The target is barstar, the barnase inhibitor, from Comamonadaceae.

Target sequence: MPITGPQYLIELHGVRDMDAFTSAFNTGLINAAGGHWGGNWDAFNDYLSWPAEDSYTLILDGWTSCNALGERDLAIFEGILASNPHVLVRLT

Starting binder sequence: LSKKLSSKEVLKELIKQLKKIIKIREMFIKFLEEKEKGNIKKAKKILAEVRKEARDTNRELKRLKKYNPEFKELLEMLQELQREINRV

Predicted structure:
Amino acid sequence: MPITGPQYLIELHGVRDMDAFTSAFNTGLINAAGGHWGGNWDAFNDYLSWPAEDSYTLILDGWTSCNALGERDLAIFEGILASNPHVLVRLT
Amino acid sequence: LSKKLSSKEVLKELIKQLKKIIKIREMFIKFLEEKEKGNIKKAKKILAEVRKEARDTNRELKRLKKYNPEFKELLEMLQELQREINRV
């Protein structure tokens, strides 16, 4: 049983720019939680706590083929996820 | 722990959470004032604190709402405030 509890699927196969990355997160997580992410990283951090669940798994499907984030944005994204331990990340 | 609260406990907790939301809005107004004055380092520090307090309160209200639907409107109020904060 490698995955238990609530899951949110983020489709990232071939996602190659920030607009597509933002759209994938809105579709897979943020819209359902009642938000809308326009690309601001502080807002992204806020929205990670908007889902009704106390904790959940975020499935980053197609992560290895996703090249949407430059080095700076990638570091910010990873740092935000690391600072939100209620969000369990799975790369597929 | 999320649990069903008595009517007295609900009222007490509603007042507590409302005070937190009011405090967060007051701090956000202070951020806007310091930004307008040009006190950018102070404004950034206040905004970071505003965002942290709002995130913590969001989690508390979610846990409360799970078994106590009376907290739904406060959670919606807080999330609208976070939407305002995220526009800066």

All structures and binding outcomes here are computational predictions, not measurements.

## Alanine at 57

How does T57A affect the thermodynamic favourability of binding? It is predicted to stay about the same. Neither threonine nor alanine at this spot on the binder's second helix makes lasting contact with the target, which probably explains the indifference. The starting design remains the parent sequence, the one each new variant is built on.

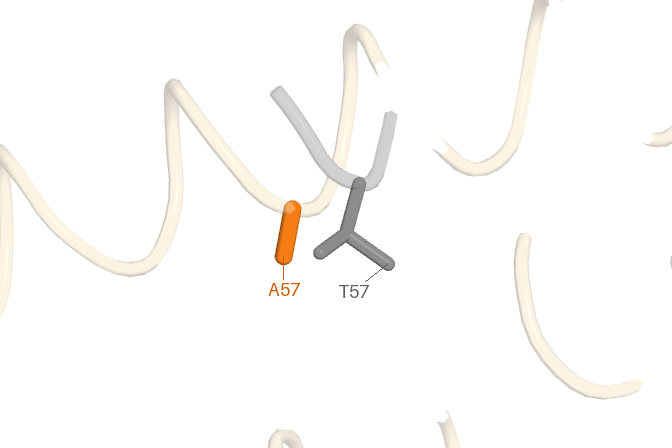
T57A, with the old side chain gray and the new one orange; target residues, blue in close-ups, are too distant to be drawn here. The close-ups each come from a single predicted structure, whose polar contacts are dashed; the description keeps to bonds found in a majority of the models.

## Glutamates at 55 and 86

Would a variant with R55E and N86E bind more weakly than the parent sequence, or more strongly? Far more weakly, the prediction says.

In the parent sequence, binder Arg55 rests against target Asn45 and Asp46 and forms a salt bridge with the latter. Binder Asn86, on the third helix, touches target Ala43 and hydrogen-bonds to the same aspartate. The variant cannot be placed reliably on the target. Surrounding an aspartate with glutamates plausibly causes repulsion, though the pair doesn't reveal each change's share. Neither is kept.

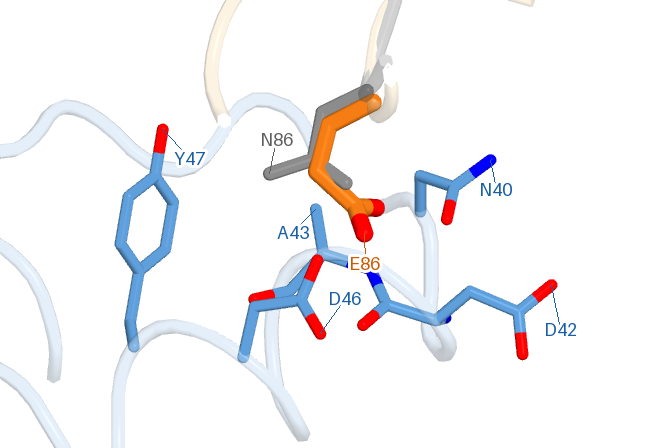
N86E laid onto the parent sequence's pose, with target Asn40, Asp42, Ala43, Asp46 and Tyr47.

## Glutamate at 55, valine at 79

Is a variant with R55E and Q79V worse or better at binding? It is predicted to be much worse, and no dependable bound arrangement emerges. Besides reversing the charge facing target Asp46, it replaces binder Gln79, which lies against target Trp50, with a shorter, branched side chain. Either change could contribute, and both are dropped.

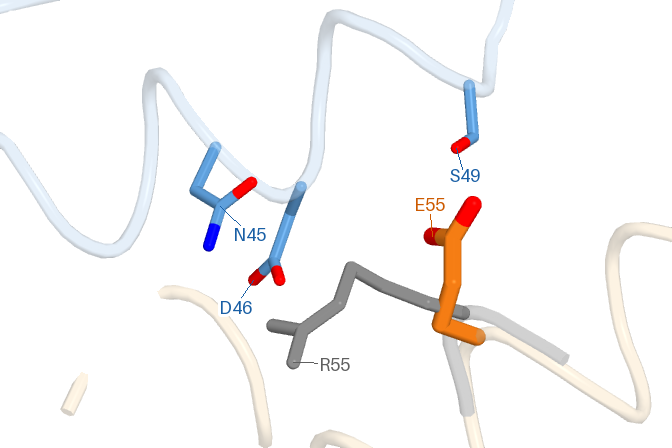
R55E from this pair, laid onto the parent sequence's pose, with target Asn45, Asp46 and Ser49.

## Leucine at 82

How does Q82L alter the way the binder recognises the target? Predicted recognition worsens sharply, leaving the binder's placement uncertain. Gln82, on the binder's third helix, both touches target Trp50 and hydrogen-bonds to it. Leucine offers similar bulk without a polar group, so this position seems to need more than a greasy surface. Glutamine stays.

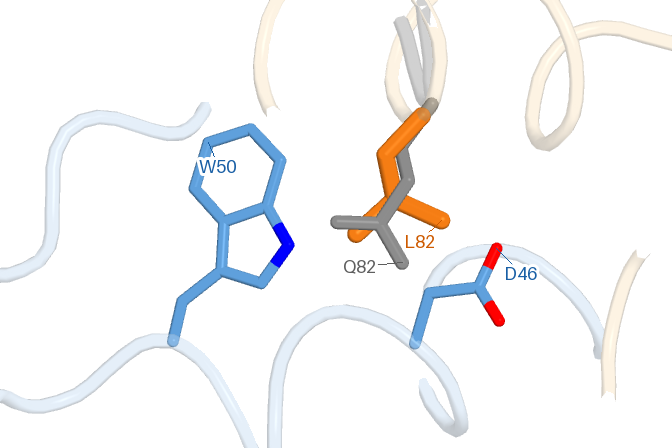
Q82L laid onto the parent sequence's pose, with target Asp46 and Trp50.

## Glutamate at 55 alone

Does binding get worse or better with R55E by itself? Far worse, by prediction, again without a trustworthy bound structure. The likely cause is that an attraction to target Asp46 becomes a repulsion. This change alone could account for both earlier pairs, so those say little about N86E or Q79V. The binder keeps Arg55.

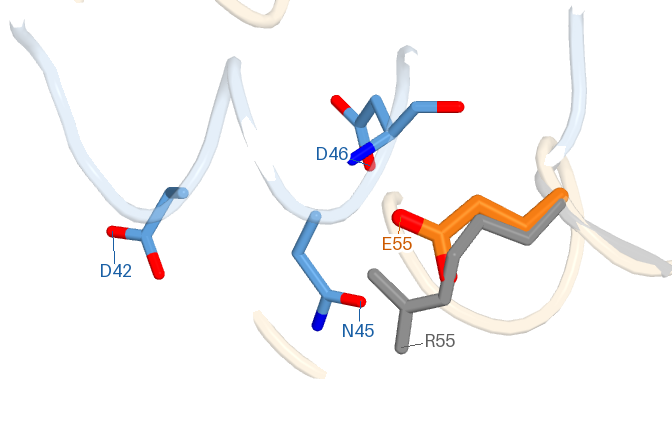
R55E laid onto the parent sequence's pose, with target Asp42, Asn45 and Asp46.

## Histidine at 58

If N58H is made, is the result a stronger or weaker binder? Stronger, according to the model.

Asn58, on the binder's second helix, only grazes target Ser49 and Trp50. Histidine settles against Trp50 and hydrogen-bonds to it, suggesting that a larger polar ring makes better use of the space. Nearby, binder Gln82 loses its hydrogen bond to that tryptophan, and binder Asn86 switches its bond from target Asp46 to Tyr47. N58H joins the parent sequence.

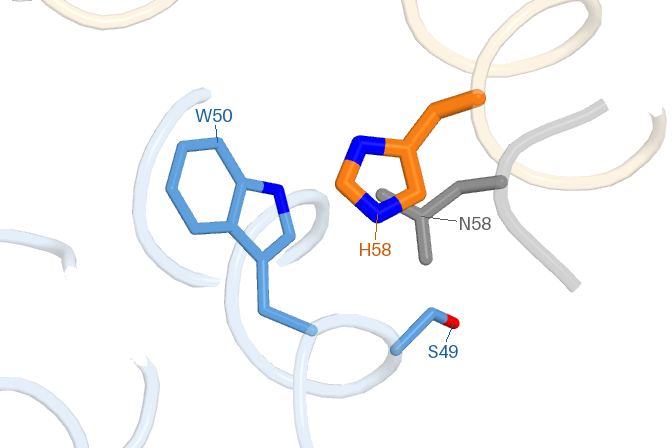
N58H with target Ser49 and Trp50.

## Histidines at 79 and 86

What do Q79H and N86H together do to the favourability of binding? It is predicted to rise a great deal.

Binder His79 lies against target Trp50, as the glutamine does. Where binder Asn86 touches target Ala43 and bonds to Tyr47, His86 nestles against target Ala43, Asp46 and Tyr47, hydrogen-bonding to both the aspartate and the tyrosine. Elsewhere, binder Arg51 gains a salt bridge to target Asp42, binder His58 reaches target Ser49, and binder Gln82 recovers its bond to target Trp50.

Histidine's flat ring and polar nitrogens seem suited to this aromatic, acidic surface, but the gain cannot be assigned to either change alone. Both are carried forward.

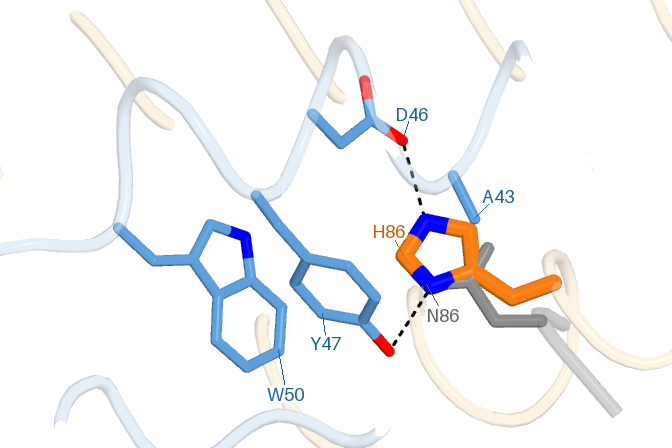
N86H with target Ala43, Asp46, Tyr47 and Trp50.

## Tyrosine at 51

Would the R51Y variant bind more weakly than the parent sequence, or more strongly? More strongly, in the prediction.

Arg51, on the binder's second helix, leans on target Asp42 and forms a salt bridge with it. Tyrosine gives up the charge, keeps the packing and adds a hydrogen bond to target Asn40. Binder Gln82 also gains a bond to target Asp46. Fit and hydrogen bonding may matter more here than charge pairing. R51Y enters the parent sequence.

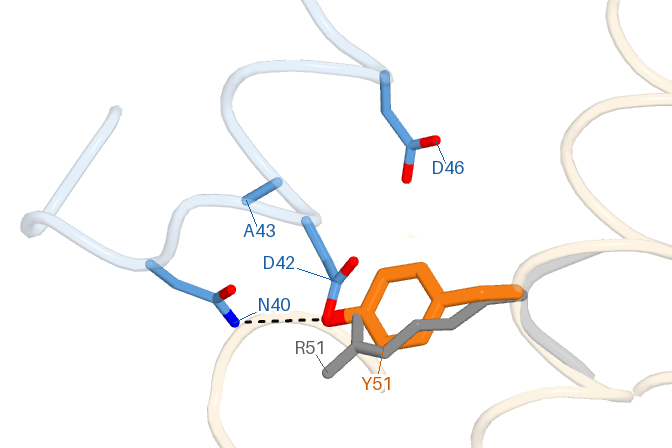
R51Y with target Asn40, Asp42, Ala43 and Asp46.

## Tyrosine at 66, lysine at 82

Is a variant with K66Y and Q82K worse or better at binding? Its modelled binding is much worse.

Binder Lys66 forms a salt bridge with target Asp54, whereas tyrosine finds no stable partner. Binder Lys82 still touches target Trp50, but trades glutamine's hydrogen bonds to Asp46 and Trp50 for a salt bridge with Asp46. Meanwhile, binder Arg55 loses its own bridge to that aspartate, so the positive side chains may be competing. Binder Tyr51 also loses its bond to target Asn40, and new contacts elsewhere apparently don't compensate. The changes' effects can't be separated, and neither is kept.

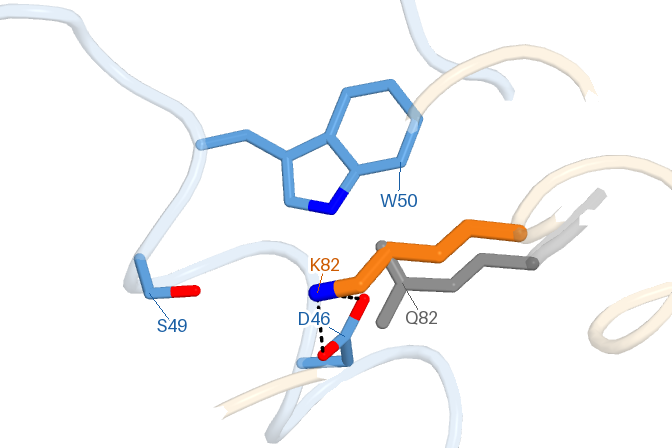
Q82K with target Asp46, Ser49 and Trp50.

## Glutamate at 62

How does K62E alter recognition of the target? It is predicted to worsen greatly.

Lys62 reaches from the binder's second helix to hydrogen-bond with the backbone of target Ser49, Pro51 and Glu53, resting on Ala52. Glutamate merely brushes target Trp50, and binder Tyr51 and Gln82 lose their hydrogen bonds too. Lysine can donate hydrogen bonds to backbone carbonyls while a carboxylate cannot, which probably explains the loss. Lysine stays.

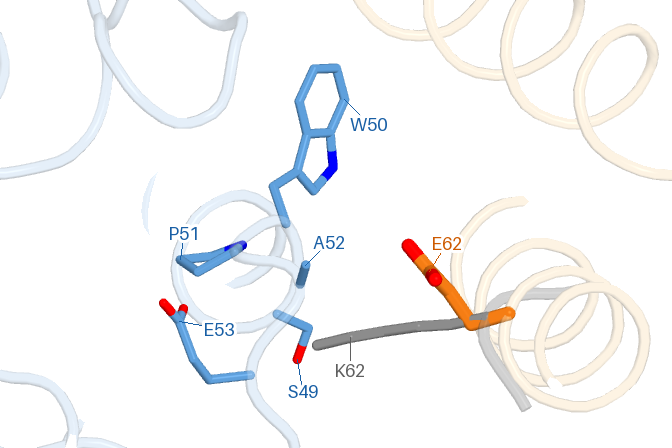
K62E with target Ser49, Trp50, Pro51, Ala52 and Glu53.

## Proline at 83

Does binding get worse or better with R83P? The model expects it to get far worse and finds no convincing way to seat the binder. Binder Arg83 hydrogen-bonds to the backbone of target Gly34 and lies along Trp50. Proline cannot supply that bond and may also distort the third helix. The change is dropped.

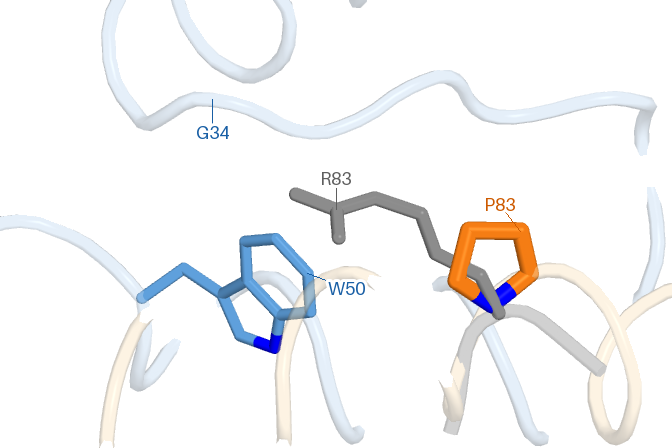
R83P laid onto the parent sequence's pose, with target Gly34 and Trp50.

## Leucine at 83, tyrosine at 86

If R83L and H86Y are made, is the binder stronger or weaker? Much weaker, as computed.

Binder Leu83 touches target Gly35 and Trp50 but lacks arginine's bond to Gly34. Binder Tyr86 keeps histidine's packing partners and the bond to target Asp46, but not the bond to Tyr47. Binder Gln82 loses its hydrogen bonds, and binder Lys62 lets go of target Glu53. Packing seems a poor substitute for these polar links, whichever change is responsible. The parent sequence stands.

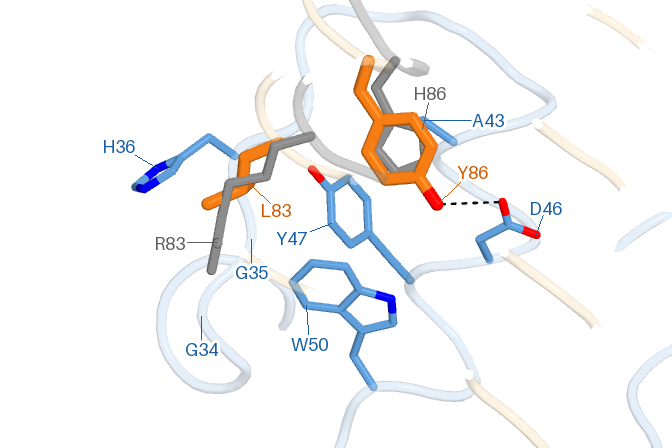
R83L and H86Y with target Gly34, Gly35, His36, Ala43, Asp46, Tyr47 and Trp50.

## Aspartate at 86

How does H86D affect the favourability of binding? It falls steeply in the prediction. Binder Asp86 still hydrogen-bonds to target Tyr47, but loses histidine's packing and its bond to target Asp46. Binder Tyr51 also loses its bond to target Asn40, and binder Arg83 comes off target Trp50. Aspartate is probably too small, and its charge unwelcome beside another acid. Histidine stays.

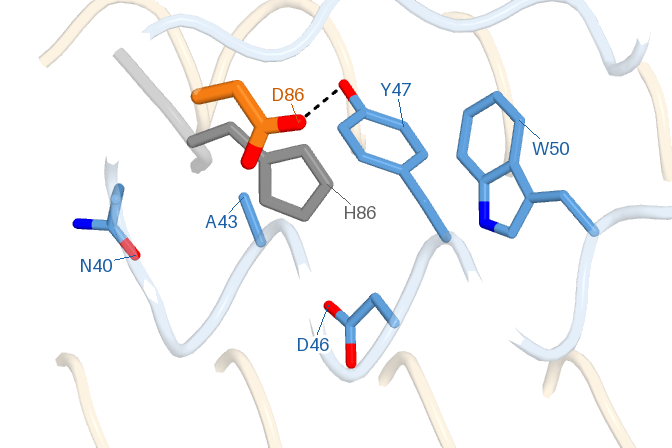
H86D with target Asn40, Ala43, Asp46, Tyr47 and Trp50.

## Lysine at 79

Would the H79K variant bind more weakly or more strongly? More weakly, the model suggests.

Like histidine, binder Lys79 touches target Trp50, and it adds a hydrogen bond to the backbone of target Ala33. Binder Arg59 gains bonds to target Ser49 and Asn84. However, binder Gln82 loses its bonds to target Asp46 and Trp50, and binder His58 slips off target Ser49. The new contacts seem to be worth less than the old, and the change is not kept.

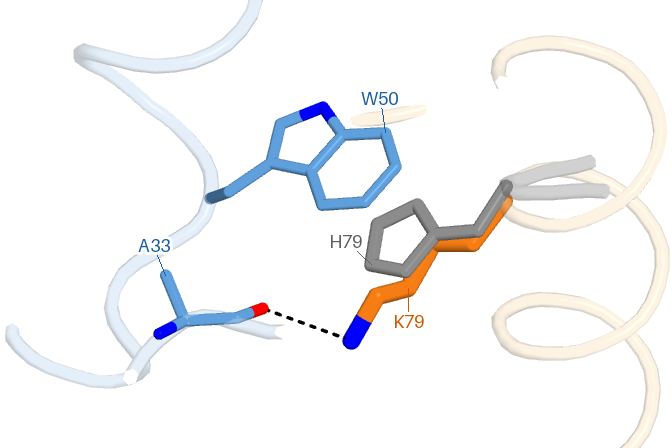
H79K with target Ala33 and Trp50.

## Leucine at 79

Is the H79L variant worse or better at binding than the parent sequence? It is predicted to be far worse. Both side chains rest on target Trp50, so the local contact doesn't explain it. The cost may be indirect: binder Tyr51 and Gln82 lose their bonds to target Asn40 and Asp46, respectively, although binder His58 and Arg59 gain bonds to target Ser49. The binder keeps His79.

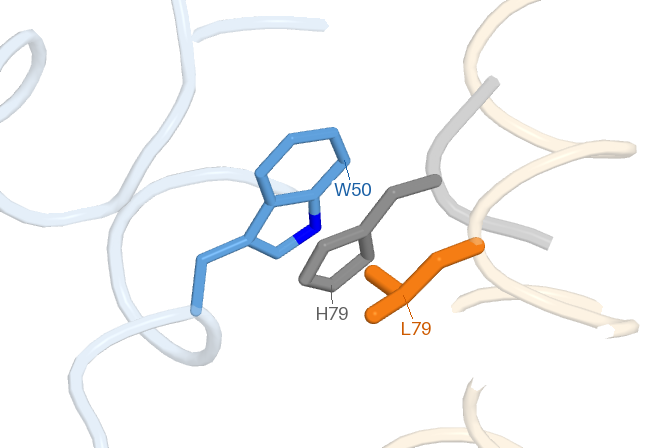
H79L with target Trp50.

## Glutamine at 86

How does H86Q alter the way the binder recognises the target? Modelled recognition becomes much poorer. Glutamine preserves histidine's contacts with target Ala43 and Tyr47 but no longer engages Asp46. Binder Gln82 also loses its bond to that aspartate, and binder Tyr51 its bond to target Asn40. A flexible amide apparently cannot span this patch as the ring does, and histidine remains.

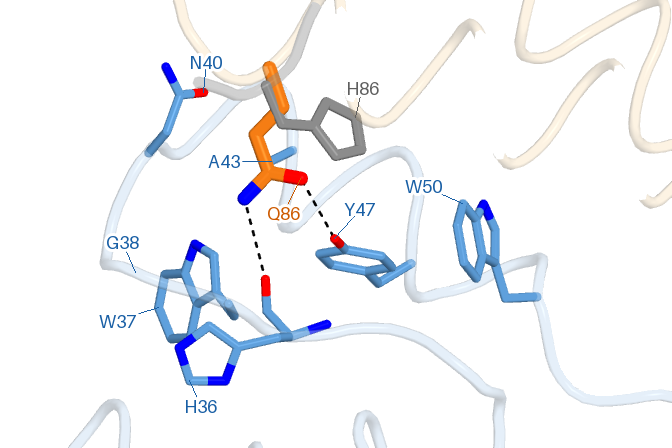
H86Q with nearby target residues including Asn40, Ala43, Tyr47 and Trp50.

## Glutamine at 62, phenylalanine at 83

Does binding get worse or better with K62Q and R83F? It is expected to get far worse.

Binder Gln62 bonds to the backbone of target Ser49 and Trp50, missing lysine's links to Pro51 and Glu53. Binder Phe83 lies against target Gly35, His36 and Trp50 without arginine's bond to Gly34. Binder Gln82 loses its hydrogen bonds as well. Removing positive charges and backbone anchors beside an acidic target is a plausible cause, though neither change is isolated. Both are dropped.

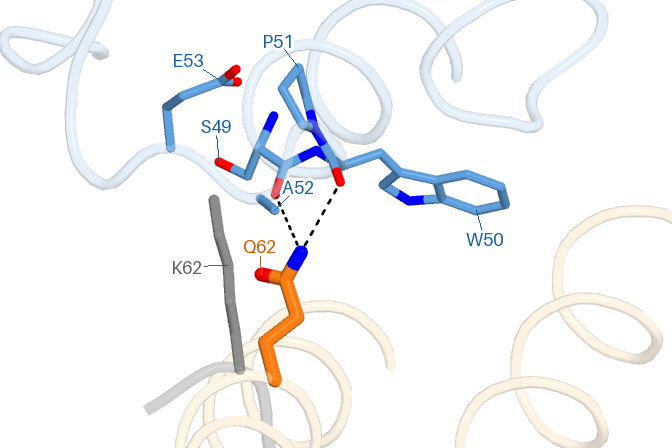
K62Q with target Ser49, Trp50, Pro51, Ala52 and Glu53.

## What this barstar wants from a binder

The best design carries R51Y, N58H, Q79H and N86H. It is predicted to bind far better than the start, with a confidently modelled interface.

Final binder sequence: LSKKLSSKEVLKELIKQLKKIIKIREMFIKFLEEKEKGNIKKAKKILAEVYKEARDTHRELKRLKKYNPEFKELLEMLHELQREIHRV

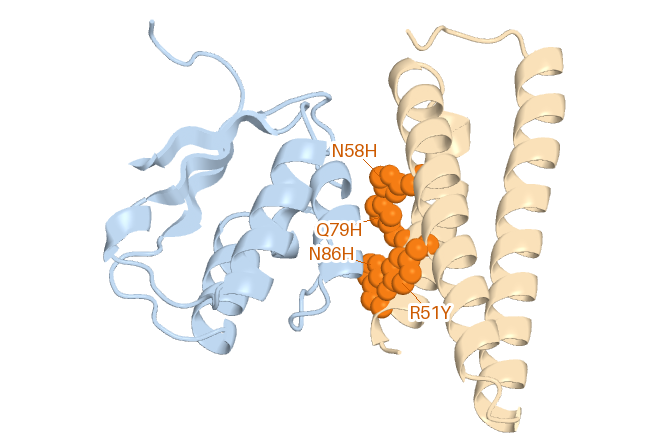
The whole final complex, with the target pale blue, the binder pale orange and side chains that differ from the start as orange spheres.

The predictions favor surrounding target Trp50 with side chains that can both pack and hydrogen-bond: binder His58, His79, Gln82 and Arg83. Polar rings also suit the neighbouring surface, with binder His86 spanning target Ala43, Asp46 and Tyr47, and binder Tyr51 meeting target Asn40 and Asp42.

They also favor long, positive side chains with specific partners. Binder Arg55 pairs with target Asp46, binder Lys62 holds the target backbone at Ser49, Pro51 and Glu53, and binder Arg83 reaches target Gly34. Binder Lys66 pairs with target Asp54, though its value is never tested alone.

In the binder, the predictions argue against acids at 55, 62 or 86, leucine at 79 or 82, lysine at 79, proline at 83 and glutamine at 86. The hydrogen bonds of binder Tyr51 and Gln82 often vanish in variants with weaker predicted binding, so any new contact should be weighed against what it disturbs elsewhere.